Researcher: The target is the MucBP domain-containing protein of Streptococcus suis: AHAPENGVVKEGEQTITYEYKEKVETPVVKTGSVVARYVIEGTEDEIADDKSVKPTDTPVDEPYGDTPPATITKDGKTYELVRTRTNEGDAPSNGTVVEGEQTITYEYKEKVETPV

The starting nanobody, numbered sequentially, is: QVQLVESGGGLVQAGGSLRLSCAASGRTGSIRVMGWFRQAPGKEREFVAAIGRLLGTTYYADSVKGRFTISRDNAKNTVYLQMNSLKPEDTAVYYCAAGPTGYGAQSAEENYAYWGQGTQVTVSS

This is the structural model for those sequences.
Amino acid sequence: AHAPENGVVKEGEQTITYEYKEKVETPVVKTGSVVARYVIEGTEDEIADDKSVKPTDTPVDEPYGDTPPATITKDGKTYELVRTRTNEGDAPSNGTVVEGEQTITYEYKEKVETPV
Amino acid sequence: QVQLVESGGGLVQAGGSLRLSCAASGRTGSIRVMGWFRQAPGKEREFVAAIGRLLGTTYYADSVKGRFTISRDNAKNTVYLQMNSLKPEDTAVYYCAAGPTGYGAQSAEENYAYWGQGTQVTVSS
């Protein structure tokens, strides 16, 4: 910086001697991301585009929350939300960011029209 | 069940480059993250790099930042590790790993469910 706020200014020939404060190193900020996906129950078949809930470079420990749509229409079929998958490795719909990419998996089933 | 097959290891001079590949097969739709770990003789296995399947979010160990680049080709279920400016200290067996690790630190090997057999990288002085 061009300001000598941390230095000791000596008079005379404009000889400037800076007294340096303790050097403060910038902490390494750990980051992650959160993405939501929408699949048919019990499968990995996606029925909608993924959603970025928290982008890359989101600080660790930042809270996140997401609410999936109750229904999704694809190829003329309507799918209804069944659950947020809680199997190992899937992220909850609400939580805090951890390092790396976290994936929320929402499961849907095709709505079957009731006869009559 | 996911099988991982590494390739691209070998002997290279210090300052050189290598590109590792890891192809995944089987029930790959369950994979959220793929990454690389390495183990030098007499040392614990350590994290190198990871990449998320959906957003491509990358994460690197400090020791390789700026020198290594992880990338992916989702159509081939393959990840790559481009290793540049190699040093003798990079000599190790490199393991590809894949997991559902979607809730947990991607540098923690216990969060990876599937592992390759490893490929040797040797960097000579």
């Amino acid at each position: 910086a061009h300001a000598p706020e941390n230095g000791v200014v000596k008079e005379g020939e404009q000889t400037i001697t800076y007294e340096y404060k303790e050097k403060v190193e910038t902490p390494v900020v750990k980051t992650g991301s959160v993405v939501a996906r929408y699949v048919i129950e019990g499968t990995e078949d996606e029925i909608a585009d993924d959603k970025s809930v928290k982008p890359t470079d989101t600080p660790v420990d930042e809270p996140y929350g997401d609410t999936p749509p109750a229904t999704i229409t694809k190829d003329g079929k309507t799918y209804e939300l069944v659950r947020t998958r809680t199997n190992e490795g899937d992220a909850p719909s609400n939580g805090t960011v951890v390092e790396g990419e976290q994936t929320i998996t929402y499961e849907y089933k095709e709505k079957v029209e009731t006869p009559v | 069940q996911v099988q991982l097959v590494e390739s691209g290891g070998g002997l290279v001079q210090a300052g050189g480059s290598l590109r590792l590949s890891c192809a995944a097969s089987g029930r790959t739709g369950s994979i959220r993250v793929m990454g690389w770990f390495r183990q030098a003789p007499g040392k614990e296995r350590e994290f190198v790099a990871a990449i998320g399947r959906l957003l491509g979010t990358t994460y690197y160990a400090d020791s390789v930042k700026g020198r290594f680049t992880i990338s992916r080709d989702n159509a081939k279920n393959t990840v790559y590790l481009q290793m540049n400016s190699l040093k003798p200290e990079d000599t190790a067996v490199y393991y590809c790993a894949a997991g559902p690790t979607g809730y947990g630190a991607q540098s923690a090997e216990e969060n990876y469910a599937y592992w390759g057999q490893g490929t040797q990288v040797t960097v000579s002085s």

Modeller: Every structure here is computed, and every binding outcome is predicted rather than measured.

Researcher: How does L55F/Y103W/S107G fare against the starting design?

Modeller: It is predicted to fare far worse, so the start remains the incumbent. Binder Leu55 in CDR2 rests against target Val35 and Glu101, Tyr103 in CDR3 against target Ala91 and Pro92, and Ser107 grazes target Glu99. Larger rings may fit poorly, but the variant has no reliable placement to inspect.

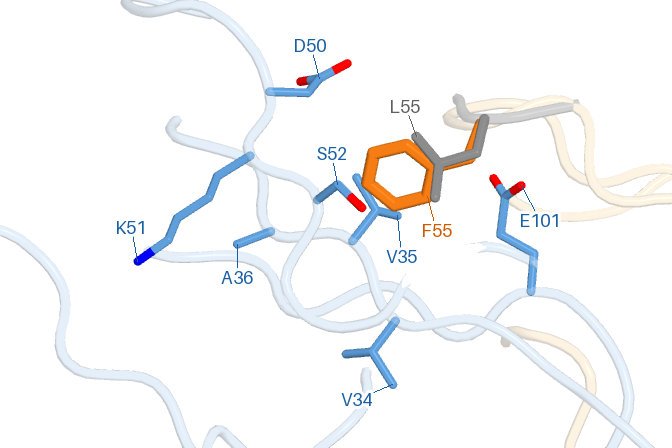
L55F laid onto the earlier pose near target Val35 and Glu101, with the old side chain gray, the new orange and target residues blue. In every panel, a dashed line is a polar contact in that particular model; the text goes by what most predictions agree on, which may be fewer bonds.

Researcher: Would you rate G29I/G52K/P100T positive, negative or null for affinity?

Modeller: Strongly negative, most likely, with no dependable complex predicted. Binder Gly29 in CDR1, Gly52 in CDR2 and Pro100 in CDR3 only brush the target, so their contacts explain little. Replacing glycines and proline could alter loop shape.

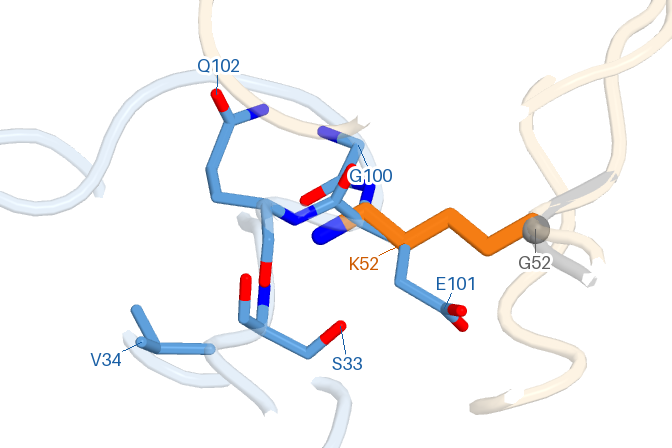
G52K laid onto the earlier pose near target Ser33 and Glu101.

Researcher: Does L55R/P100S weaken or strengthen the association?

Modeller: It weakens it greatly in the prediction, leaving the binding mode uncertain. Binder Pro100 hardly meets the target, whereas Leu55 covers target Val35, a nonpolar surface that may suit charged arginine poorly.

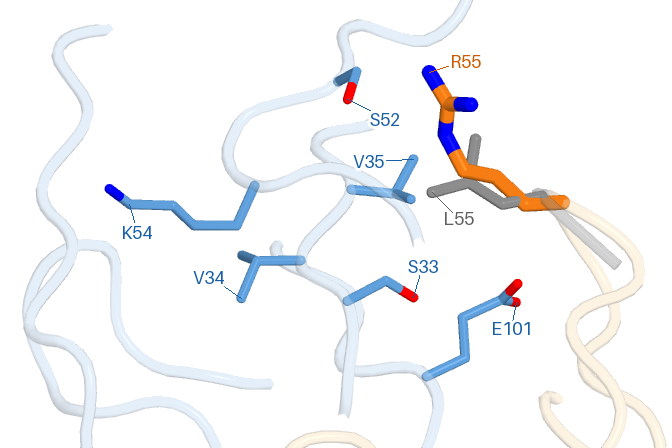
L55R with target Val35, Lys54 and Glu101.

Researcher: Is R32H/G102V/S107F worse at binding than the incumbent?

Modeller: Yes, it is predicted to be far worse, with no settled pose. Binder Arg32 in CDR1 touches target Thr103, though near the like charge of target Arg37. Binder Gly102 makes a backbone hydrogen bond with target Gly89, an approach valine might obstruct. Phenylalanine also adds bulk at binder position 107.

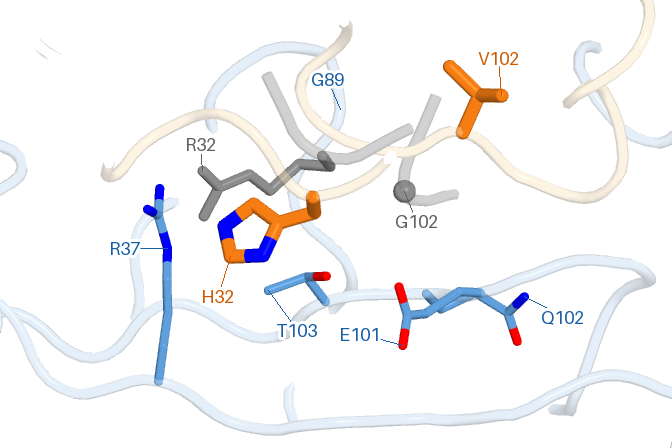
R32H/G102V with target Arg37, Gly89 and Thr103.

Researcher: Does L54R/Y103L/Q106Y push affinity up or down?

Modeller: Sharply down, by prediction, and the new contacts are unclear. Binder Leu54 in CDR2 lies against target Val35, Arg37 and Asp50, so arginine would meet both charges. The variant also gives up the binder's Tyr103 ring and its Gln106, which hydrogen-bonds to the backbone of target Glu101.

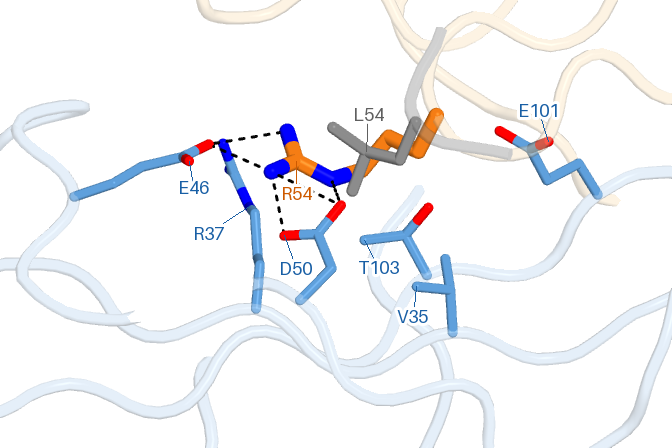
L54R with target Val35, Arg37 and Asp50.

Researcher: How does L55M/T57Y/Y59F compare with the incumbent?

Modeller: Far worse in the model, with no convincing arrangement. All three sit in CDR2. Binder Thr57 hydrogen-bonds to target Ser33 and Glu101, and Tyr59 to target Glu99. Phenylalanine lacks the hydroxyl, tyrosine may crowd position 57, and methionine reshapes the contact with target Val35.

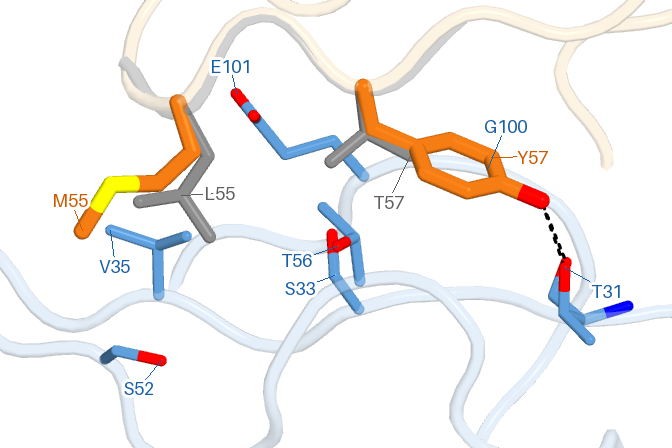
T57Y/L55M with target Ser33, Val35 and Glu101.

Researcher: How would you rate L54I/L55T/S107A for affinity?

Modeller: Very negative, most likely, as the predicted pose becomes unreliable. Both binder leucines touch target Val35 and bond through their backbones to target Glu101. Isoleucine and threonine branch nearer the backbone, which might disturb that arrangement.

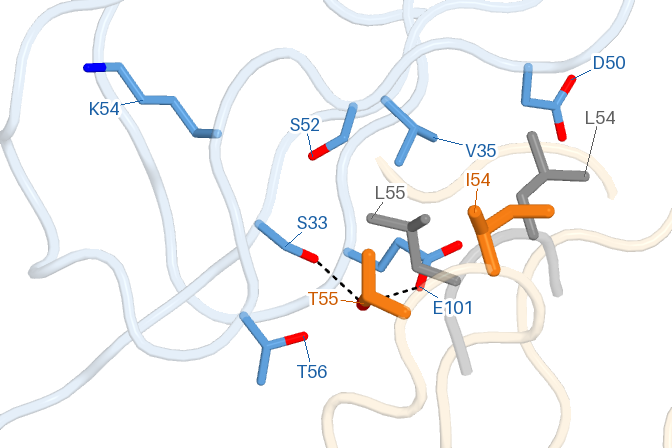
L54I/L55T with target Val35, Asp50 and Glu101.

Researcher: Is the association weaker or stronger with V33T/L55N/G102S?

Modeller: Much weaker, as computed, without a clear docking position. Binder Val33 in CDR1 only skims target Glu101. Asparagine puts a polar group where Leu55 meets target Val35, and serine could hinder the backbone bond to target Gly89.

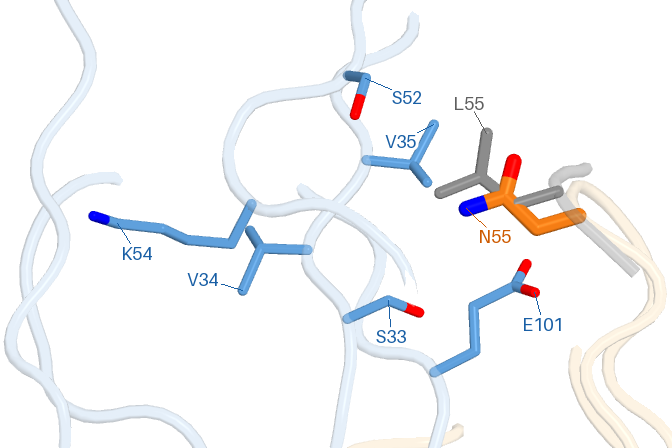
L55N with target Val35, Ser52 and Glu101.

Researcher: Does L54T/T57Q/P100S bind worse than the incumbent?

Modeller: No, it is predicted to bind better and becomes the incumbent. Binder Thr54 keeps Val35, leaves Arg37 and hydrogen-bonds to Asp50 on the target. The longer Gln57 trades threonine's side-chain bonds for bonds to target Thr31 and the Asp57 backbone. Binder Ser100 has no steady contact.

Elsewhere, binder Arg32 gains salt bridges to target Glu46 and Asp50, and Leu55 reaches target Ser52. The richer polar network plausibly helps, though no change is isolated. Carrying P100S here also makes L55R the likelier problem in their earlier pairing.

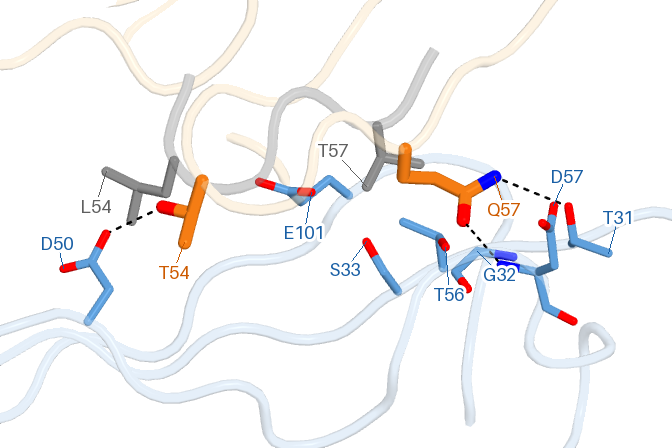
T57Q/L54T with target Thr31, Asp50 and Asp57.

Researcher: Which way does S30N/L55P/Y103D move affinity?

Modeller: Far down, in the prediction, with no trustworthy complex. Binder Ser30 in CDR1 touches target Glu44. Proline removes the backbone NH at position 55, which probably supplies the bond to target Glu101, and aspartate replaces a ring with negative charge near target Asp90.

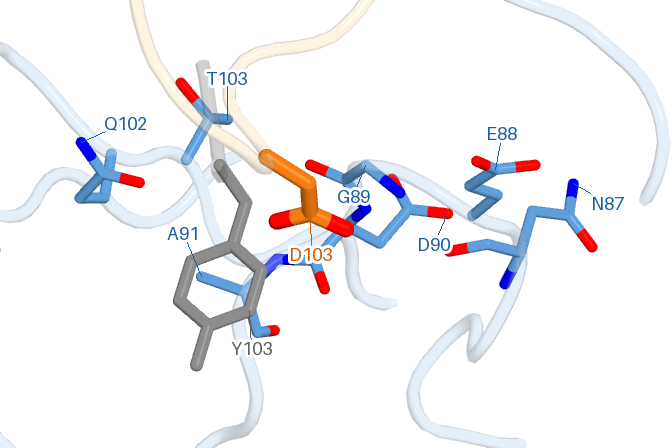
Y103D laid onto the earlier pose near target Gly89, Asp90 and Ala91.

Researcher: How does R53Y/T54R/Y103W fare?

Modeller: It is predicted to fare far worse. Binder Tyr53 keeps the backbone bond to target Glu101. Arg54 forms salt bridges with target Glu46 and Asp50 but sits near target Arg37, while binder Arg32 loses those same bridges and pairs with target Asp90. Trp103 retains only target Ala91, losing the Gly89 and Gln102 bonds. The new bridges seem merely to replace existing ones while CDR3 loses its hold.

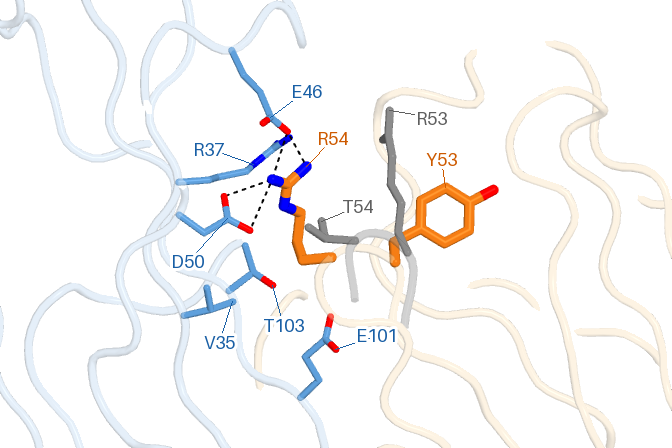
T54R/R53Y with target Arg37, Glu46 and Asp50, the old binder laid onto the new pose.

Researcher: Is Y59I/T101A positive, negative or null for affinity?

Modeller: Positive, most likely, and this predicted gain makes it the incumbent. Binder Tyr59 was by now only resting on target Glu99, and isoleucine touches both Glu99 and Gly100. In CDR3, Ala101 gives up threonine's contact with target Gly89, and Gly102 loses a backbone bond to target Gln102. Smaller side chains may let the loops settle better, but the contacts don't clearly explain the gain.

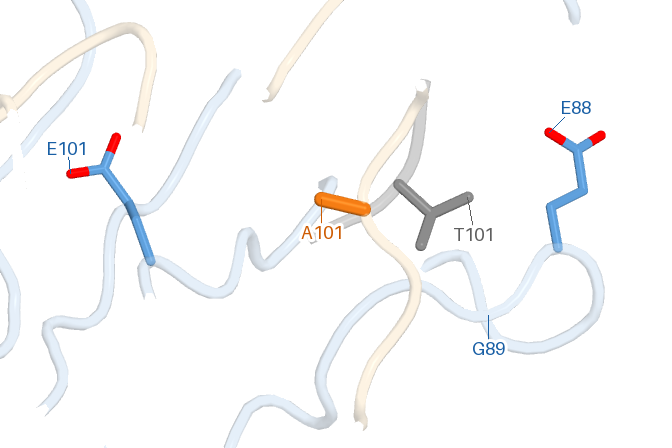
T101A with target Glu88, Gly89 and Glu101.

Researcher: Does S30N/G56T/Q106Y weaken or strengthen binding?

Modeller: It is expected to weaken it severely, and the pose is unresolved. Binder Gly56 bonds to target Glu101 through its backbone, and threonine may strain that CDR2 turn. Tyrosine removes the Gln106 amide near target Gly100 and Glu101, while asparagine enlarges the residue facing target Glu44.

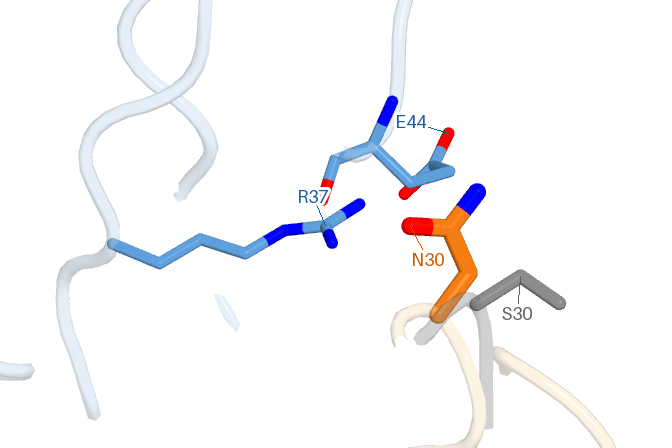
S30N laid onto the earlier pose near target Arg37 and Glu44.

Researcher: Is R32K/G56Y/G102W a worse binder than the incumbent?

Modeller: Yes, far worse by prediction. Binder Lys32 stays near target Arg37 but lacks arginine's salt bridges to Glu46 and Asp50 and its hydrogen bond to Thr103. Binder Tyr56 keeps the backbone bond, and Trp102 only grazes the target. Positive charge alone may not replace arginine's longer, forked end.

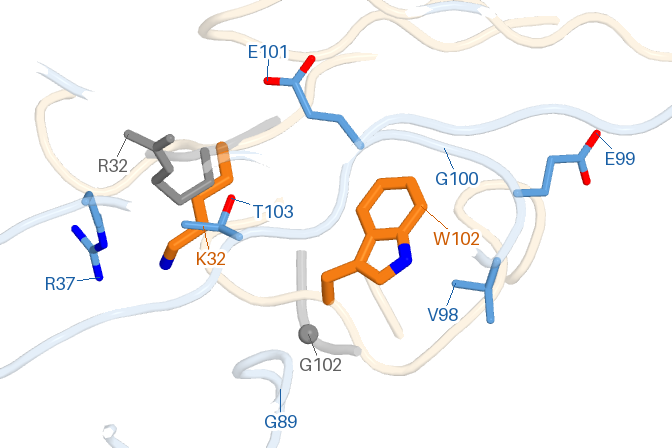
R32K/G102W with target Arg37, Gly89 and Thr103.

Researcher: Does Q57N/Q106F send affinity up or down?

Modeller: Steeply down, as modelled, with no firm placement. Asparagine is one carbon shorter than binder Gln57 and may not reach target Thr31 and Asp57. Phenylalanine cannot make the side-chain bond from binder Gln106 to the target's Glu101 backbone.

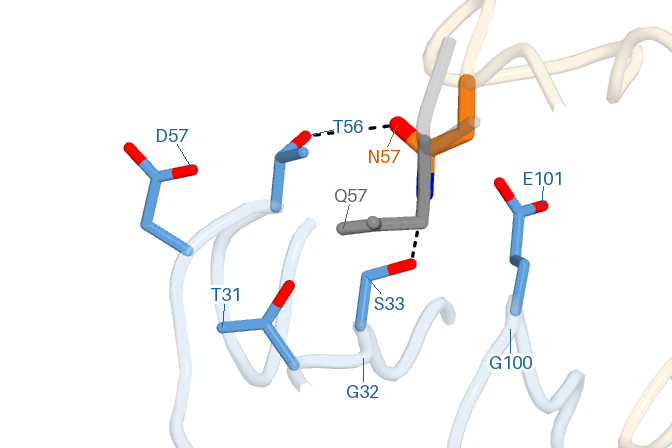
Q57N with target Thr31, Thr56 and Asp57.

Researcher: How does G52P/G104E compare with the incumbent?

Modeller: It is predicted to be far worse, its pose in doubt. Binder Gly52 lies beside target Glu101, and Gly104 bonds through its backbone to target Gln102. Proline could distort CDR2, while glutamate adds bulk and negative charge near an acidic stretch.

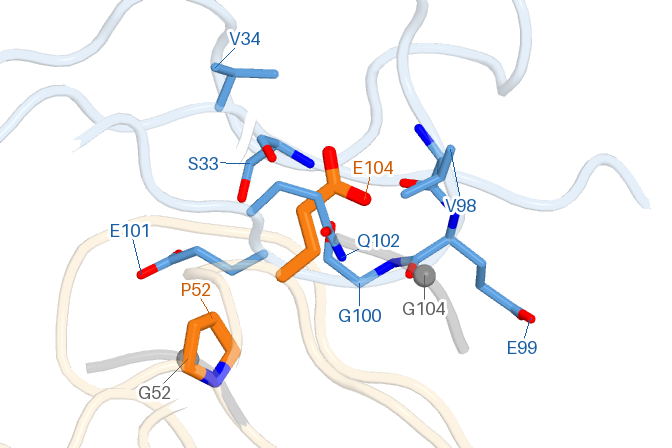
G104E/G52P laid onto the earlier pose near target Glu99, Glu101 and Gln102.

Researcher: What is your rating of G56T/Y103F?

Modeller: Strongly negative, most likely, with no credible complex predicted. Binder Tyr103 now nestles against target Ala91, Pro92, Val98 and Gln102 and hydrogen-bonds to the Thr96 backbone, which phenylalanine's side chain cannot do. But G56T appeared in another poor variant, so the missing hydroxyl may not be responsible.

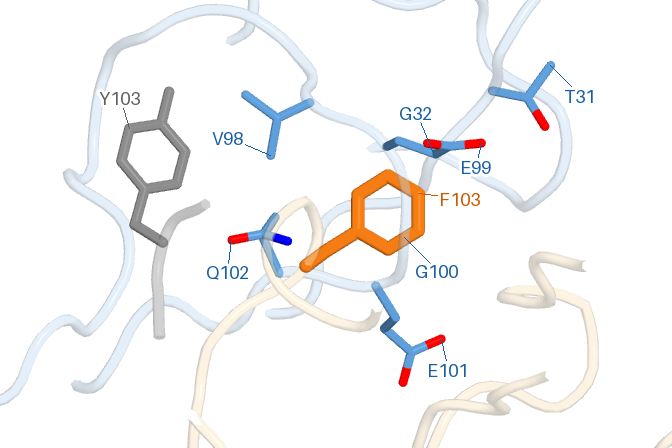
Y103F laid onto the earlier pose near target Val98 and Gln102.

Researcher: Does I59E/Y103R weaken or strengthen the association?

Modeller: It weakens it in the prediction, plainly though not drastically. Binder Glu59 brings negative charge beside target Glu99 and loses Gly100. Arg103 makes only glancing contact, giving up tyrosine's packing and hydrogen bonds. Binder Gly102 regains a backbone bond with target Gly89, apparently too little to compensate.

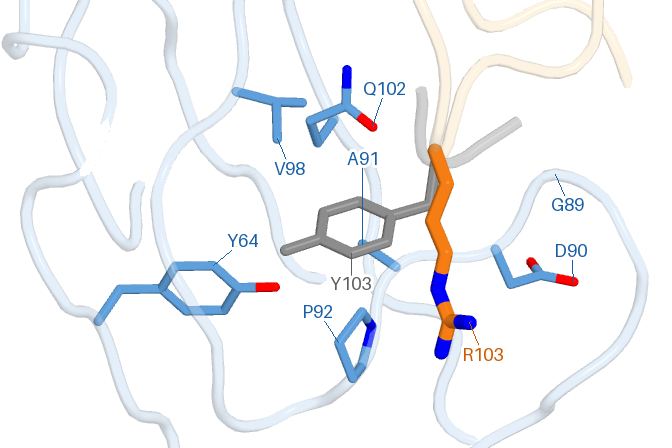
Y103R with target Gly89, Asp90 and Pro92.

Researcher: Which design is best overall?

Modeller: The one carrying L54T/T57Q/Y59I/P100S/T101A, predicted to bind far better than the start, with a confidently modelled interface: QVQLVESGGGLVQAGGSLRLSCAASGRTGSIRVMGWFRQAPGKEREFVAAIGRTLGQTIYADSVKGRFTISRDNAKNTVYLQMNSLKPEDTAVYYCAAGSAGYGAQSAEENYAYWGQGTQVTVSS

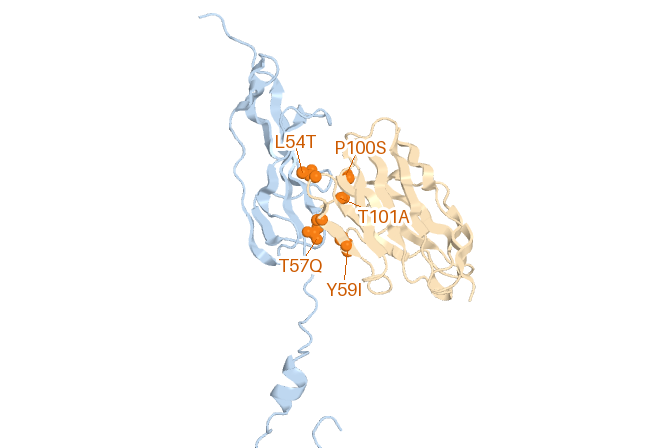
The final complex, target pale blue and binder pale orange, with side chains that differ from the start as orange spheres.

Researcher: What does this target want from a binder?

Modeller: The predictions favor a CDR2 whose backbone, at positions 53 to 57, hydrogen-bonds to target Glu101. Around it, they favor small, polar Thr54 for target Asp50, nonpolar Leu55 on Val35, a long Gln57 amide reaching Thr31 and Asp57, and uncharged Ile59 against Glu99 and Gly100.

In CDR1, they favor Arg32 bridging target Glu46 and Asp50. In CDR3, they favor Tyr103 against target Ala91, Pro92 and Val98, Gln106 bonding to the Glu101 backbone, and small residues at binder positions 100 and 101.

They argue against replacing binder Leu55, Tyr103 or Gln106, enlarging its glycines at 52, 56, 102 and 104, putting arginine at 54, or placing an acid beside target Glu99. Since every step combines changes, each preference remains an inference.